A nanobody against a DUF4258 domain-containing protein

The target was a DUF4258 domain-containing protein from Rhodospirillales.

Target sequence: MYEDEAETIRTMMRARARIIYSKHADRERMPEREITDRDVRTVLETCLEITQIRENDQGPVWSVEGHDLDGRRLRICVAVKARRNIVIVVTTIELK

Starting nanobody: EVQLVESGGGLVQAGGSLRLSCVASGITISNLLVAWYRQPPGNERDWVATIYLDRSGPADSVKGRFTVSRDNAKNTLYLQMNSLEPEDTATYYCWDNRNQIWGQGTLVTVSS

The two are predicted to dock like this:
Amino acid sequence: MYEDEAETIRTMMRARARIIYSKHADRERMPEREITDRDVRTVLETCLEITQIRENDQGPVWSVEGHDLDGRRLRICVAVKARRNIVIVVTTIELK
Amino acid sequence: EVQLVESGGGLVQAGGSLRLSCVASGITISNLLVAWYRQPPGNERDWVATIYLDRSGPADSVKGRFTVSRDNAKNTLYLQMNSLEPEDTATYYCWDNRNQIWGQGTLVTVSS
Repeated sequence: MYEDEAETIRTMMRARARIIYSKHADRERMPEREITDRDVRTVLETCLEITQIRENDQGPVWSVEGHDLDGRRLRICVAVKARRNIVIVVTTIELK
Repeated sequence: EVQLVESGGGLVQAGGSLRLSCVASGITISNLLVAWYRQPPGNERDWVATIYLDRSGPADSVKGRFTVSRDNAKNTLYLQMNSLEPEDTATYYCWDNRNQIWGQGTLVTVSS
């Protein structure tokens, strides 16, 4: 459904987009699930699909899904700043 | 048409080694996340190992014994299996993340 956006995130990651982690993602969700920066980069670079784009107070948040190097399916919720080539990781979720 | 074709399975004694191959056609796997899974008899598919670019990760159960690798010139994914155990008996599948495509599988039987 969001294939144009999926290609956008793949292109940004190929162009070495800067990743910024929210405190929630960095301090809470990633340690809880043992999700590393490398896992996040793998999912974003190889984006399988975007399942949802929702608006919040600070703009649209993309739910990027894909697989990591540990064989897990993850959802990485990101705010995308395409003009600055920045991806802000809002949260991470391990899916079943 | 995108296809993945596994080969190299067979009967091997415990402690032995085997190398599986997965030849891709219709896609180029050099920039894709690709993986090996296995399905033991009567059980669900289990993840074995993943490779993406120069990064790879085996499952804990096969760490130190199995190595995933890729030959981009041949568009082929490999699984080197060493120190095989009867518990490694399964049908082995290769899988492509981007297209969600599985191969047909190749049977590995490890006898004691």

The site combined helical residues (Glu3, Glu7, Arg10, Arg38, Thr42, Glu45 and Thr46), strand residues (Leu48, Gly66, His67, Asp68 and Gly71) and loop residues (Cys47, Leu69 and Asp70). Numbering runs sequentially along each chain rather than following an antibody scheme. All structures and binding effects described here, however plausible, were computed and not measured.

Each mutant was made from, and compared with, the best design so far, called the parent. All edits were in the nanobody.

1. The thing to know about Y52S is that it greatly weakened the predicted interaction. In the parent, Tyr52 of CDR2 hydrogen-bonded to the target's Glu45 and rested against Glu45 and Thr46. Serine kept a hydroxyl but was probably too short for either role, and the mutant could not be placed reliably on the target.

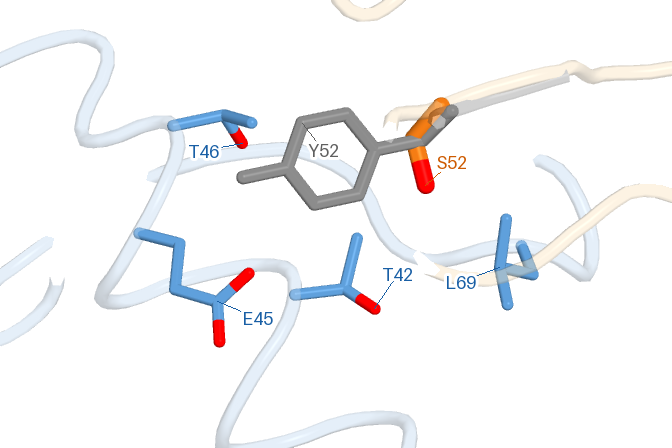
Y52S overlaid on the parent's pose near Glu45 and Thr46, with the old side chain gray, the new one orange and target residues blue. Dashes in these pictures mark polar contacts in a single prediction; the discussion ignores those that don't recur across predictions.

2. In silico, Y52L lowered affinity sharply, and no dependable complex emerged. Leucine offered more hydrophobic bulk than serine, but it lacked both the flat ring that had covered the target's Thr46 and a donor for Glu45.

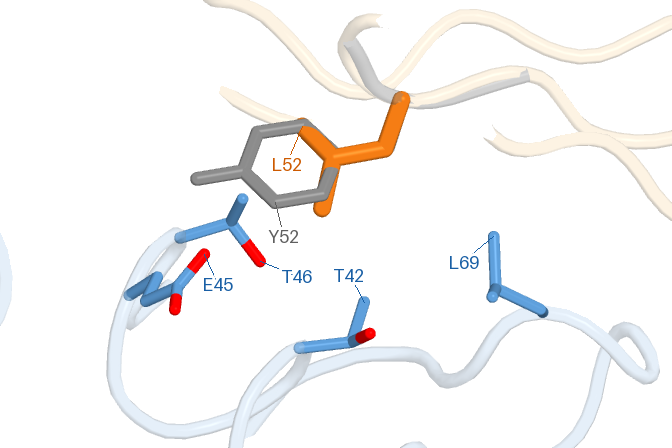
Y52L overlaid on the parent's pose near target Glu45 and Thr46.

3. For Y52F, the predicted consequence for complex formation was a large loss, with the binding mode left uncertain. Phenylalanine retained the ring and removed only the hydroxyl, which suggested that the hydrogen bond to the target's Glu45 mattered greatly.

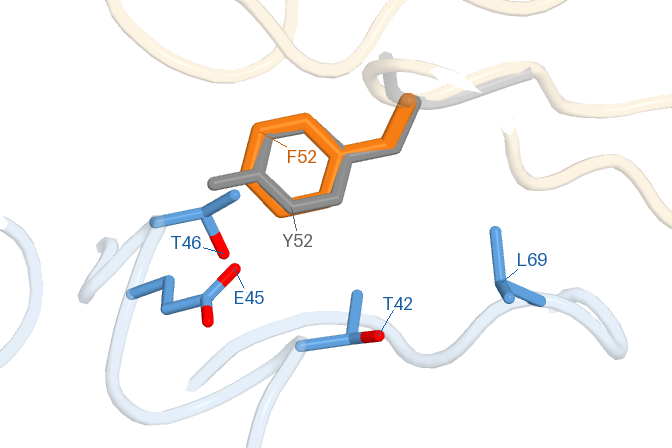
Y52F beside target Thr42, Glu45 and Thr46.

4. Set against the parent, the Y52N and W95N mutant was far inferior in predicted binding. It gave no trustworthy structure, having shed two aromatic side chains: Tyr52 at the target's Glu45, and CDR3's Trp95 against His67. Their contributions could not be separated, though the earlier mutants suggested that losing Tyr52 would suffice.

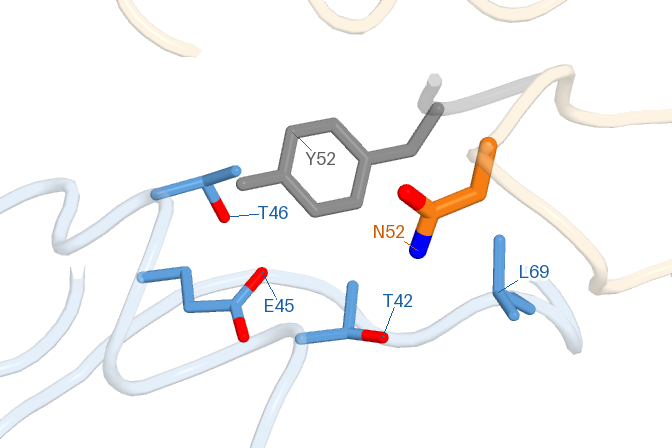
Y52N overlaid on the parent's pose near target Glu45 and Thr46.

5. Together, V34L and P58Y strengthened the predicted interaction, and this mutant became the parent. Position 34 in CDR1 made no lasting target contact before or after, while CDR2's Tyr58 only grazed the target's Leu69, which proline had not reached. These contacts did not explain the gain, and neither edit was tested alone.

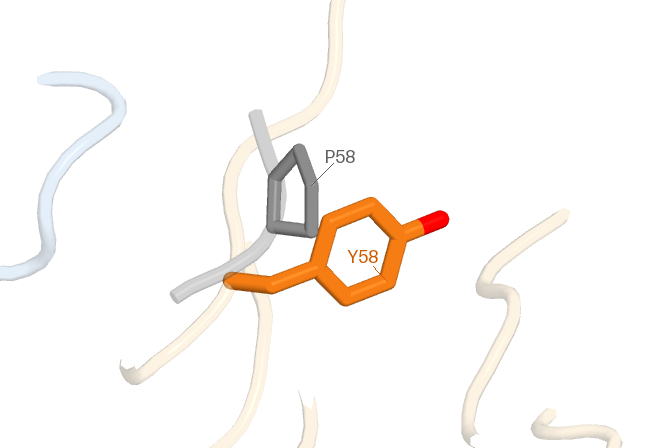
P58Y, with no target residue near enough to be drawn.

6. By computation, R55K left affinity about where it was, and the parent was retained. Arg55 of CDR2 lay against the target's Arg38 and Leu69 and formed a salt bridge with Glu45. Lysine lost that bridge but kept the packing, along with a positive charge close to Arg38. The bridge therefore seemed to contribute little.

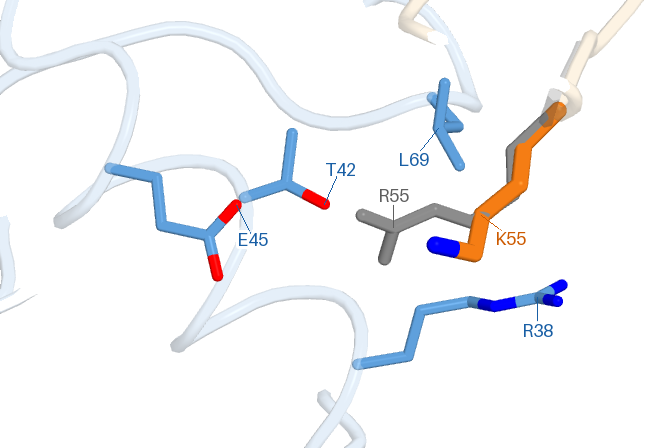
R55K among target Arg38, Glu45 and Leu69.

7. Pairing Y52S with R98H brought a large predicted loss, and the complex could not be modelled with confidence. Tyr52 in this parent touched the target's Thr42 as well as Glu45 and Thr46. Arg98 of CDR3 formed salt bridges with the target's Glu3 and Glu7 while lying against the like-charged Arg10. A shorter, mostly neutral histidine would struggle to keep those bridges, but Y52S alone could account for the result.

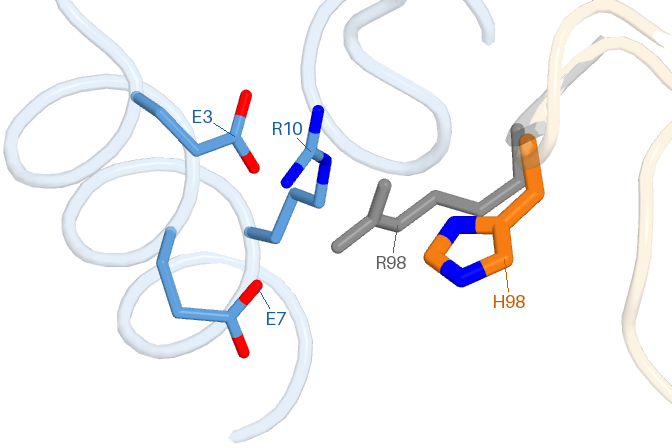
R98H overlaid on the parent's pose near target Glu3, Glu7 and Arg10.

8. The R55Y and S56T mutant proved superior to the parent in modelled binding, and both edits were carried forward. Tyr55 gave up the salt bridge to the target's Glu45 but stayed against Arg38 and Leu69, now without charge repulsion from Arg38. Neither serine nor threonine at position 56 engaged the target steadily. Relief of the repulsion was a plausible explanation, although the edits were not separated.

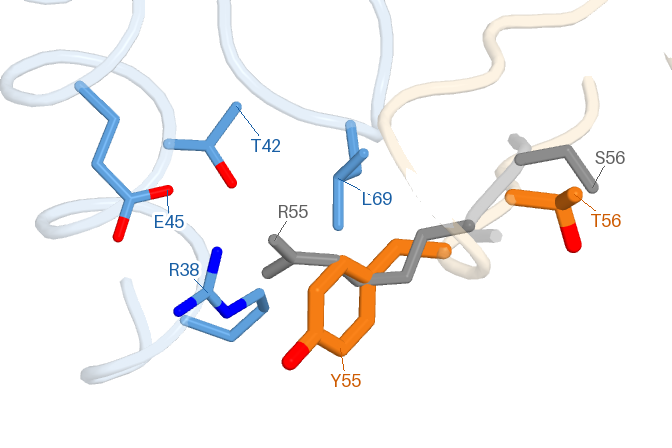
R55Y and S56T near target Arg38, Glu45 and Leu69.

9. Y55D weakened the predicted interaction and was not kept. Aspartate formed a salt bridge with the target's Arg38 and still touched Leu69, but the ring's packing against Arg38 disappeared, as did the contact between nanobody Tyr52 and target Thr42. An exposed ion pair apparently did not repay that lost surface.

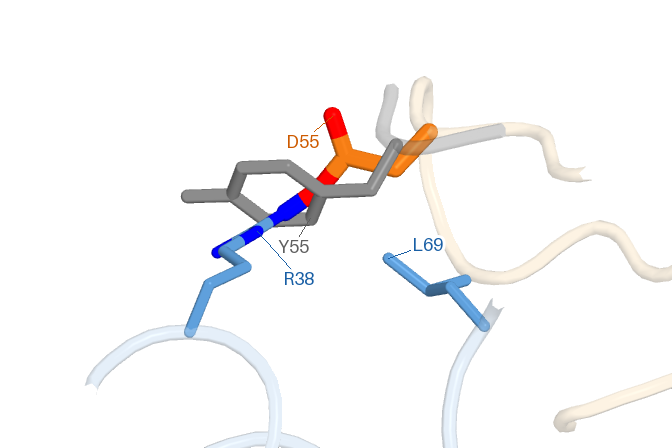
Y55D beside target Arg38 and Leu69.

10. In silico, L33F with Y55W cut affinity severely, leaving no credible binding geometry. Leu33 of CDR1 had sat against the target's Thr46, and Tyr55 against Arg38 and Leu69. Both replacements were bulkier and may have crowded the interface, but either could have been responsible.

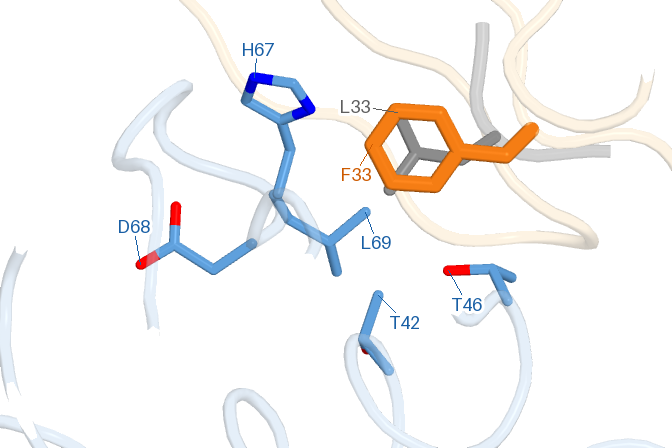
L33F near target Thr42, Thr46 and His67.

11. For Y52S combined with G57A, the computed consequence was a heavy loss, without a reliable complex. Gly57 in CDR2 had only brushed the target's Leu69. Any effect of the added methyl group was masked by the removal of Tyr52 from the target's Thr42, Glu45 and Thr46.

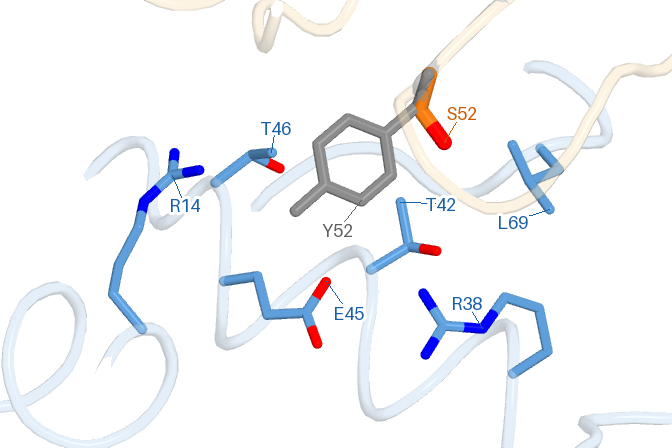
Y52S overlaid on the parent's pose near target Thr42, Glu45 and Thr46.

12. Y52S alone, set against the current parent, was again far inferior in predicted binding and could not be positioned with confidence. The edits accumulated at positions 34, 55, 56 and 58 had evidently not made the tyrosine's packing and its bond to the target's Glu45 dispensable.

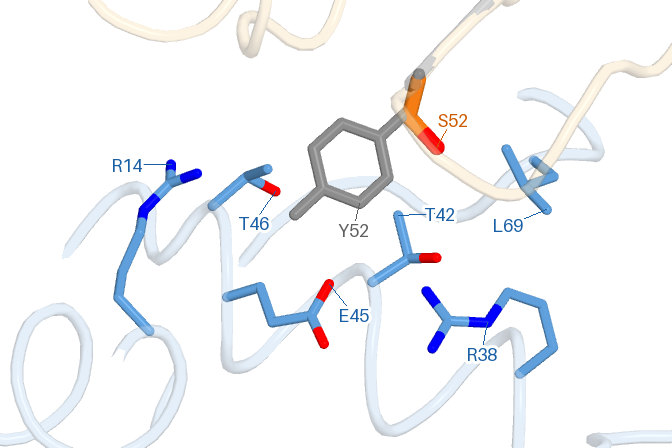
Y52S overlaid on the parent's pose amid target Arg38, Thr42, Glu45 and Thr46.

13. N97L left the predicted interaction essentially unchanged, so the parent stood. Asn97 of CDR3 hydrogen-bonded to the target's His67 and to the backbone of Thr46. Leucine exchanged these bonds for nonpolar contact with Leu48 and His67, apparently an even trade.

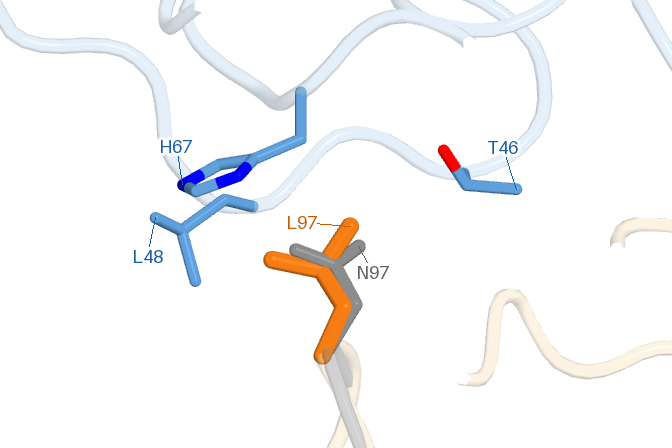
N97L among target Thr46, Leu48 and His67.

14. In the calculations, L33V reduced affinity steeply, and no well-defined complex remained. Valine was still hydrophobic, but shorter and branched nearer the backbone. It probably could not fill the space Leu33 had occupied against the target's Thr46.

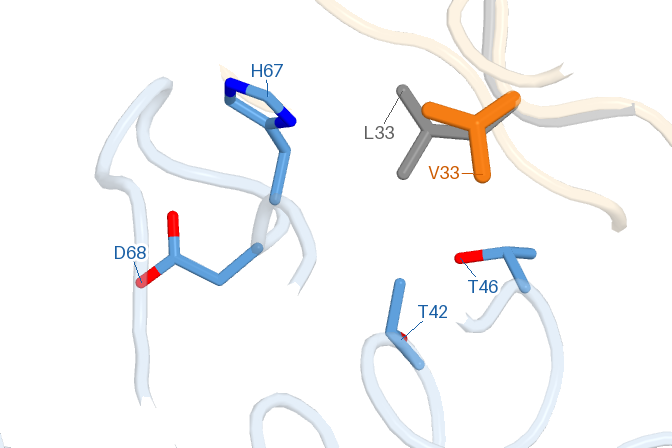
L33V overlaid on the parent's pose near target Thr42, Thr46 and His67.

15. For N97Q, the predicted consequence was a large gain, and this mutant became the parent. Asparagine had bonded to the target's Thr46 backbone and His67. Glutamine, one methylene longer, hydrogen-bonded to Thr46 and to both the side chain and backbone of His67, and also lay against Leu48. It thus seemed to combine the polar bonding of asparagine with the packing of leucine.

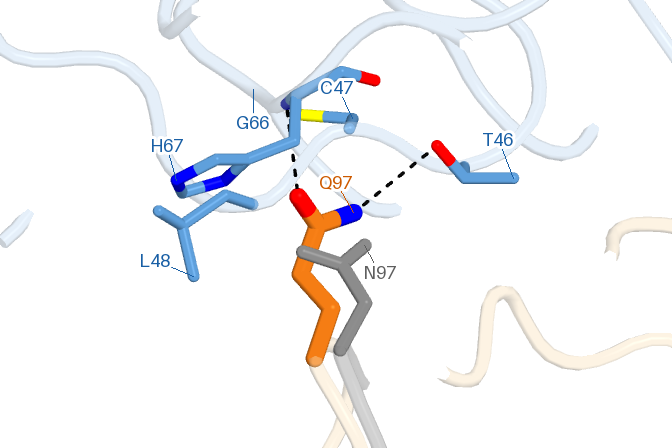
N97Q among target Thr46, Leu48, Gly66 and His67.

16. Compared with the parent, the G57K and W95L mutant was far inferior in computed binding. Lys57 leaned on the target's Leu69 and formed a salt bridge with Asp70, whereas Leu95 lost the tryptophan's contact with His67. Other contacts shifted too. Nanobody Leu33 reached target Thr42, Tyr52 reached Leu69, and Thr50 bonded to the Leu69 backbone. However, framework Trp47 left Leu69, and Gln97 lost its Thr46 bond and Leu48 contact. The new contacts apparently did not offset the losses, though neither edit could be blamed individually.

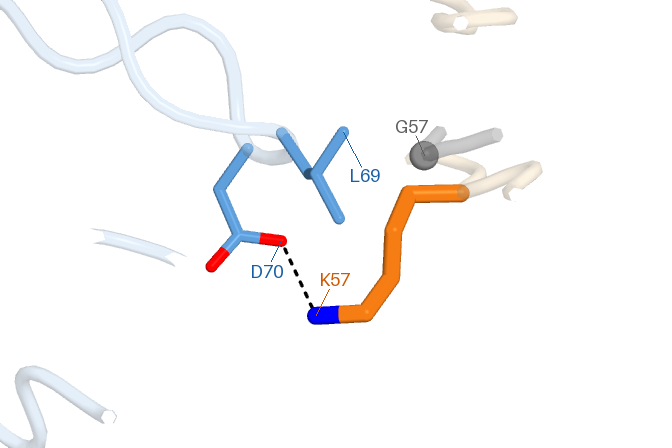
G57K beside target Leu69 and Asp70.

17. G57F together with R98I greatly weakened the predicted interaction, and the binding mode became indeterminate. Isoleucine could not form Arg98's salt bridges with the target's Glu3 and Glu7, while phenylalanine put a large ring where glycine had skimmed Leu69. Lost charge pairing, crowding or both may have been the cause.

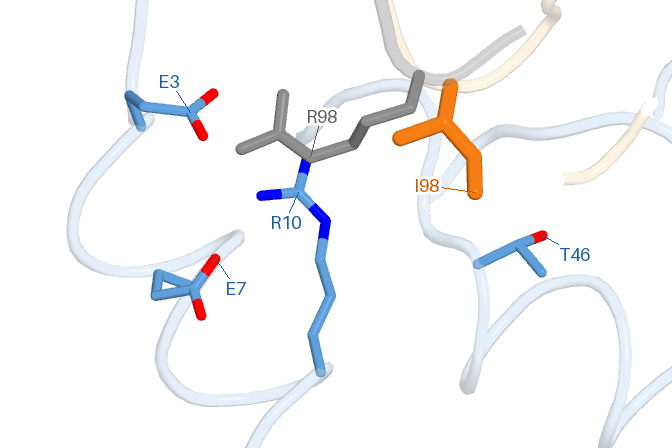
R98I overlaid on the parent's pose near target Glu3, Glu7 and Arg10.

18. In silico, T50D lowered affinity drastically and yielded no reliable structure. Thr50 of CDR2 had rested against the target's Leu69. Aspartate would bring a negative charge to that hydrophobic contact, near the target's acidic Asp68 and Asp70, a likely mismatch on both counts.

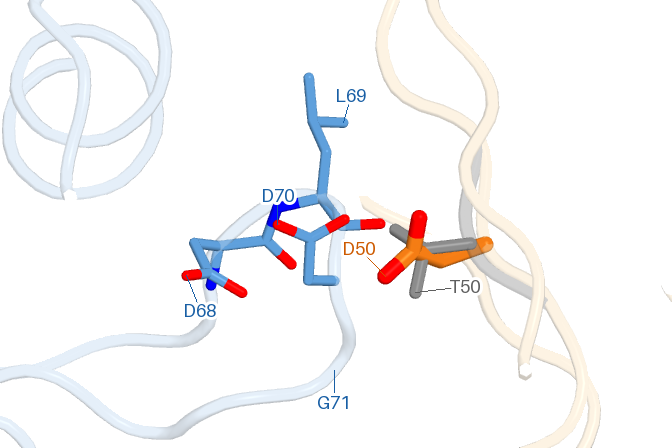
T50D overlaid on the parent's pose near target Asp68, Leu69 and Asp70.

19. For L33H with Y55G, the modelled consequence was a large loss, with no convincing placement on the target. Histidine introduced a polar ring where leucine had met the target's Thr46. Glycine removed Tyr55, which in this parent lay against Arg38 and Leu69 and also hydrogen-bonded to Arg38. Either change could have been costly.

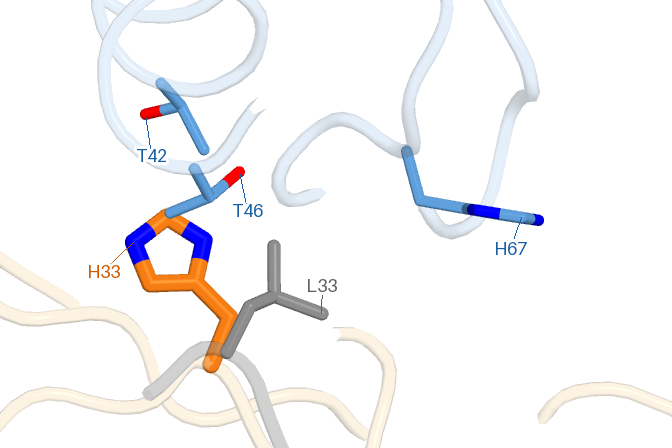
L33H overlaid on the parent's pose near target Thr42, Thr46 and His67.

The best design was mutant 15, carrying V34L, R55Y, S56T, P58Y and N97Q. Its predicted binding was far better than that of the starting nanobody, and its interface was modelled with confidence.

Final nanobody: EVQLVESGGGLVQAGGSLRLSCVASGITISNLLLAWYRQPPGNERDWVATIYLDYTGYADSVKGRFTVSRDNAKNTLYLQMNSLEPEDTATYYCWDQRNQIWGQGTLVTVSS

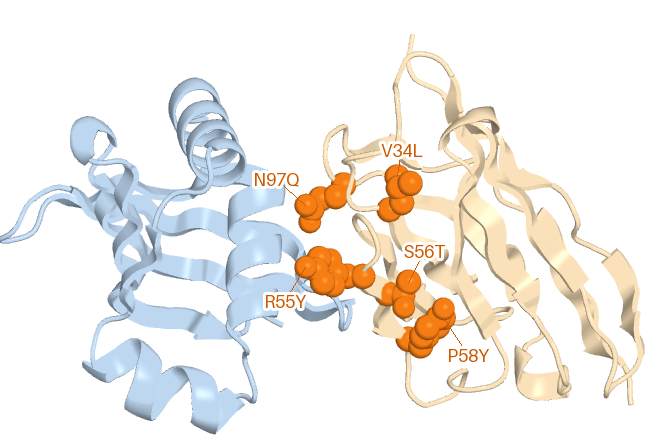
The final complex, with the target pale blue, the nanobody pale orange and the side chains that differ from the start as orange spheres.

The predictions favored a binder that joined close packing to well-placed hydrogen bonds. Position 52 called for tyrosine, with its ring over the target's Thr42 and Thr46 and its hydroxyl at Glu45. Position 97 did best with glutamine, which spanned the target's Thr46, Leu48 and His67. Leucine suited position 33 against Thr46, threonine suited position 50 against Leu69, and a neutral tyrosine at position 55 appeared to fit Arg38 and Leu69 better than a charged residue.

The remaining contacts were less firmly tested. Trp95 at the target's His67 and Arg98 at Glu3 and Glu7 seemed worth keeping, but were changed only alongside other edits. Trp47, against the target's loop from Leu69 to Gly71, and Gln100, against Leu48, were never varied. The predictions argued against replacing Tyr52 even with phenylalanine, shortening Leu33, putting aspartate at position 50 or 55, or accepting a new salt bridge at the expense of established packing.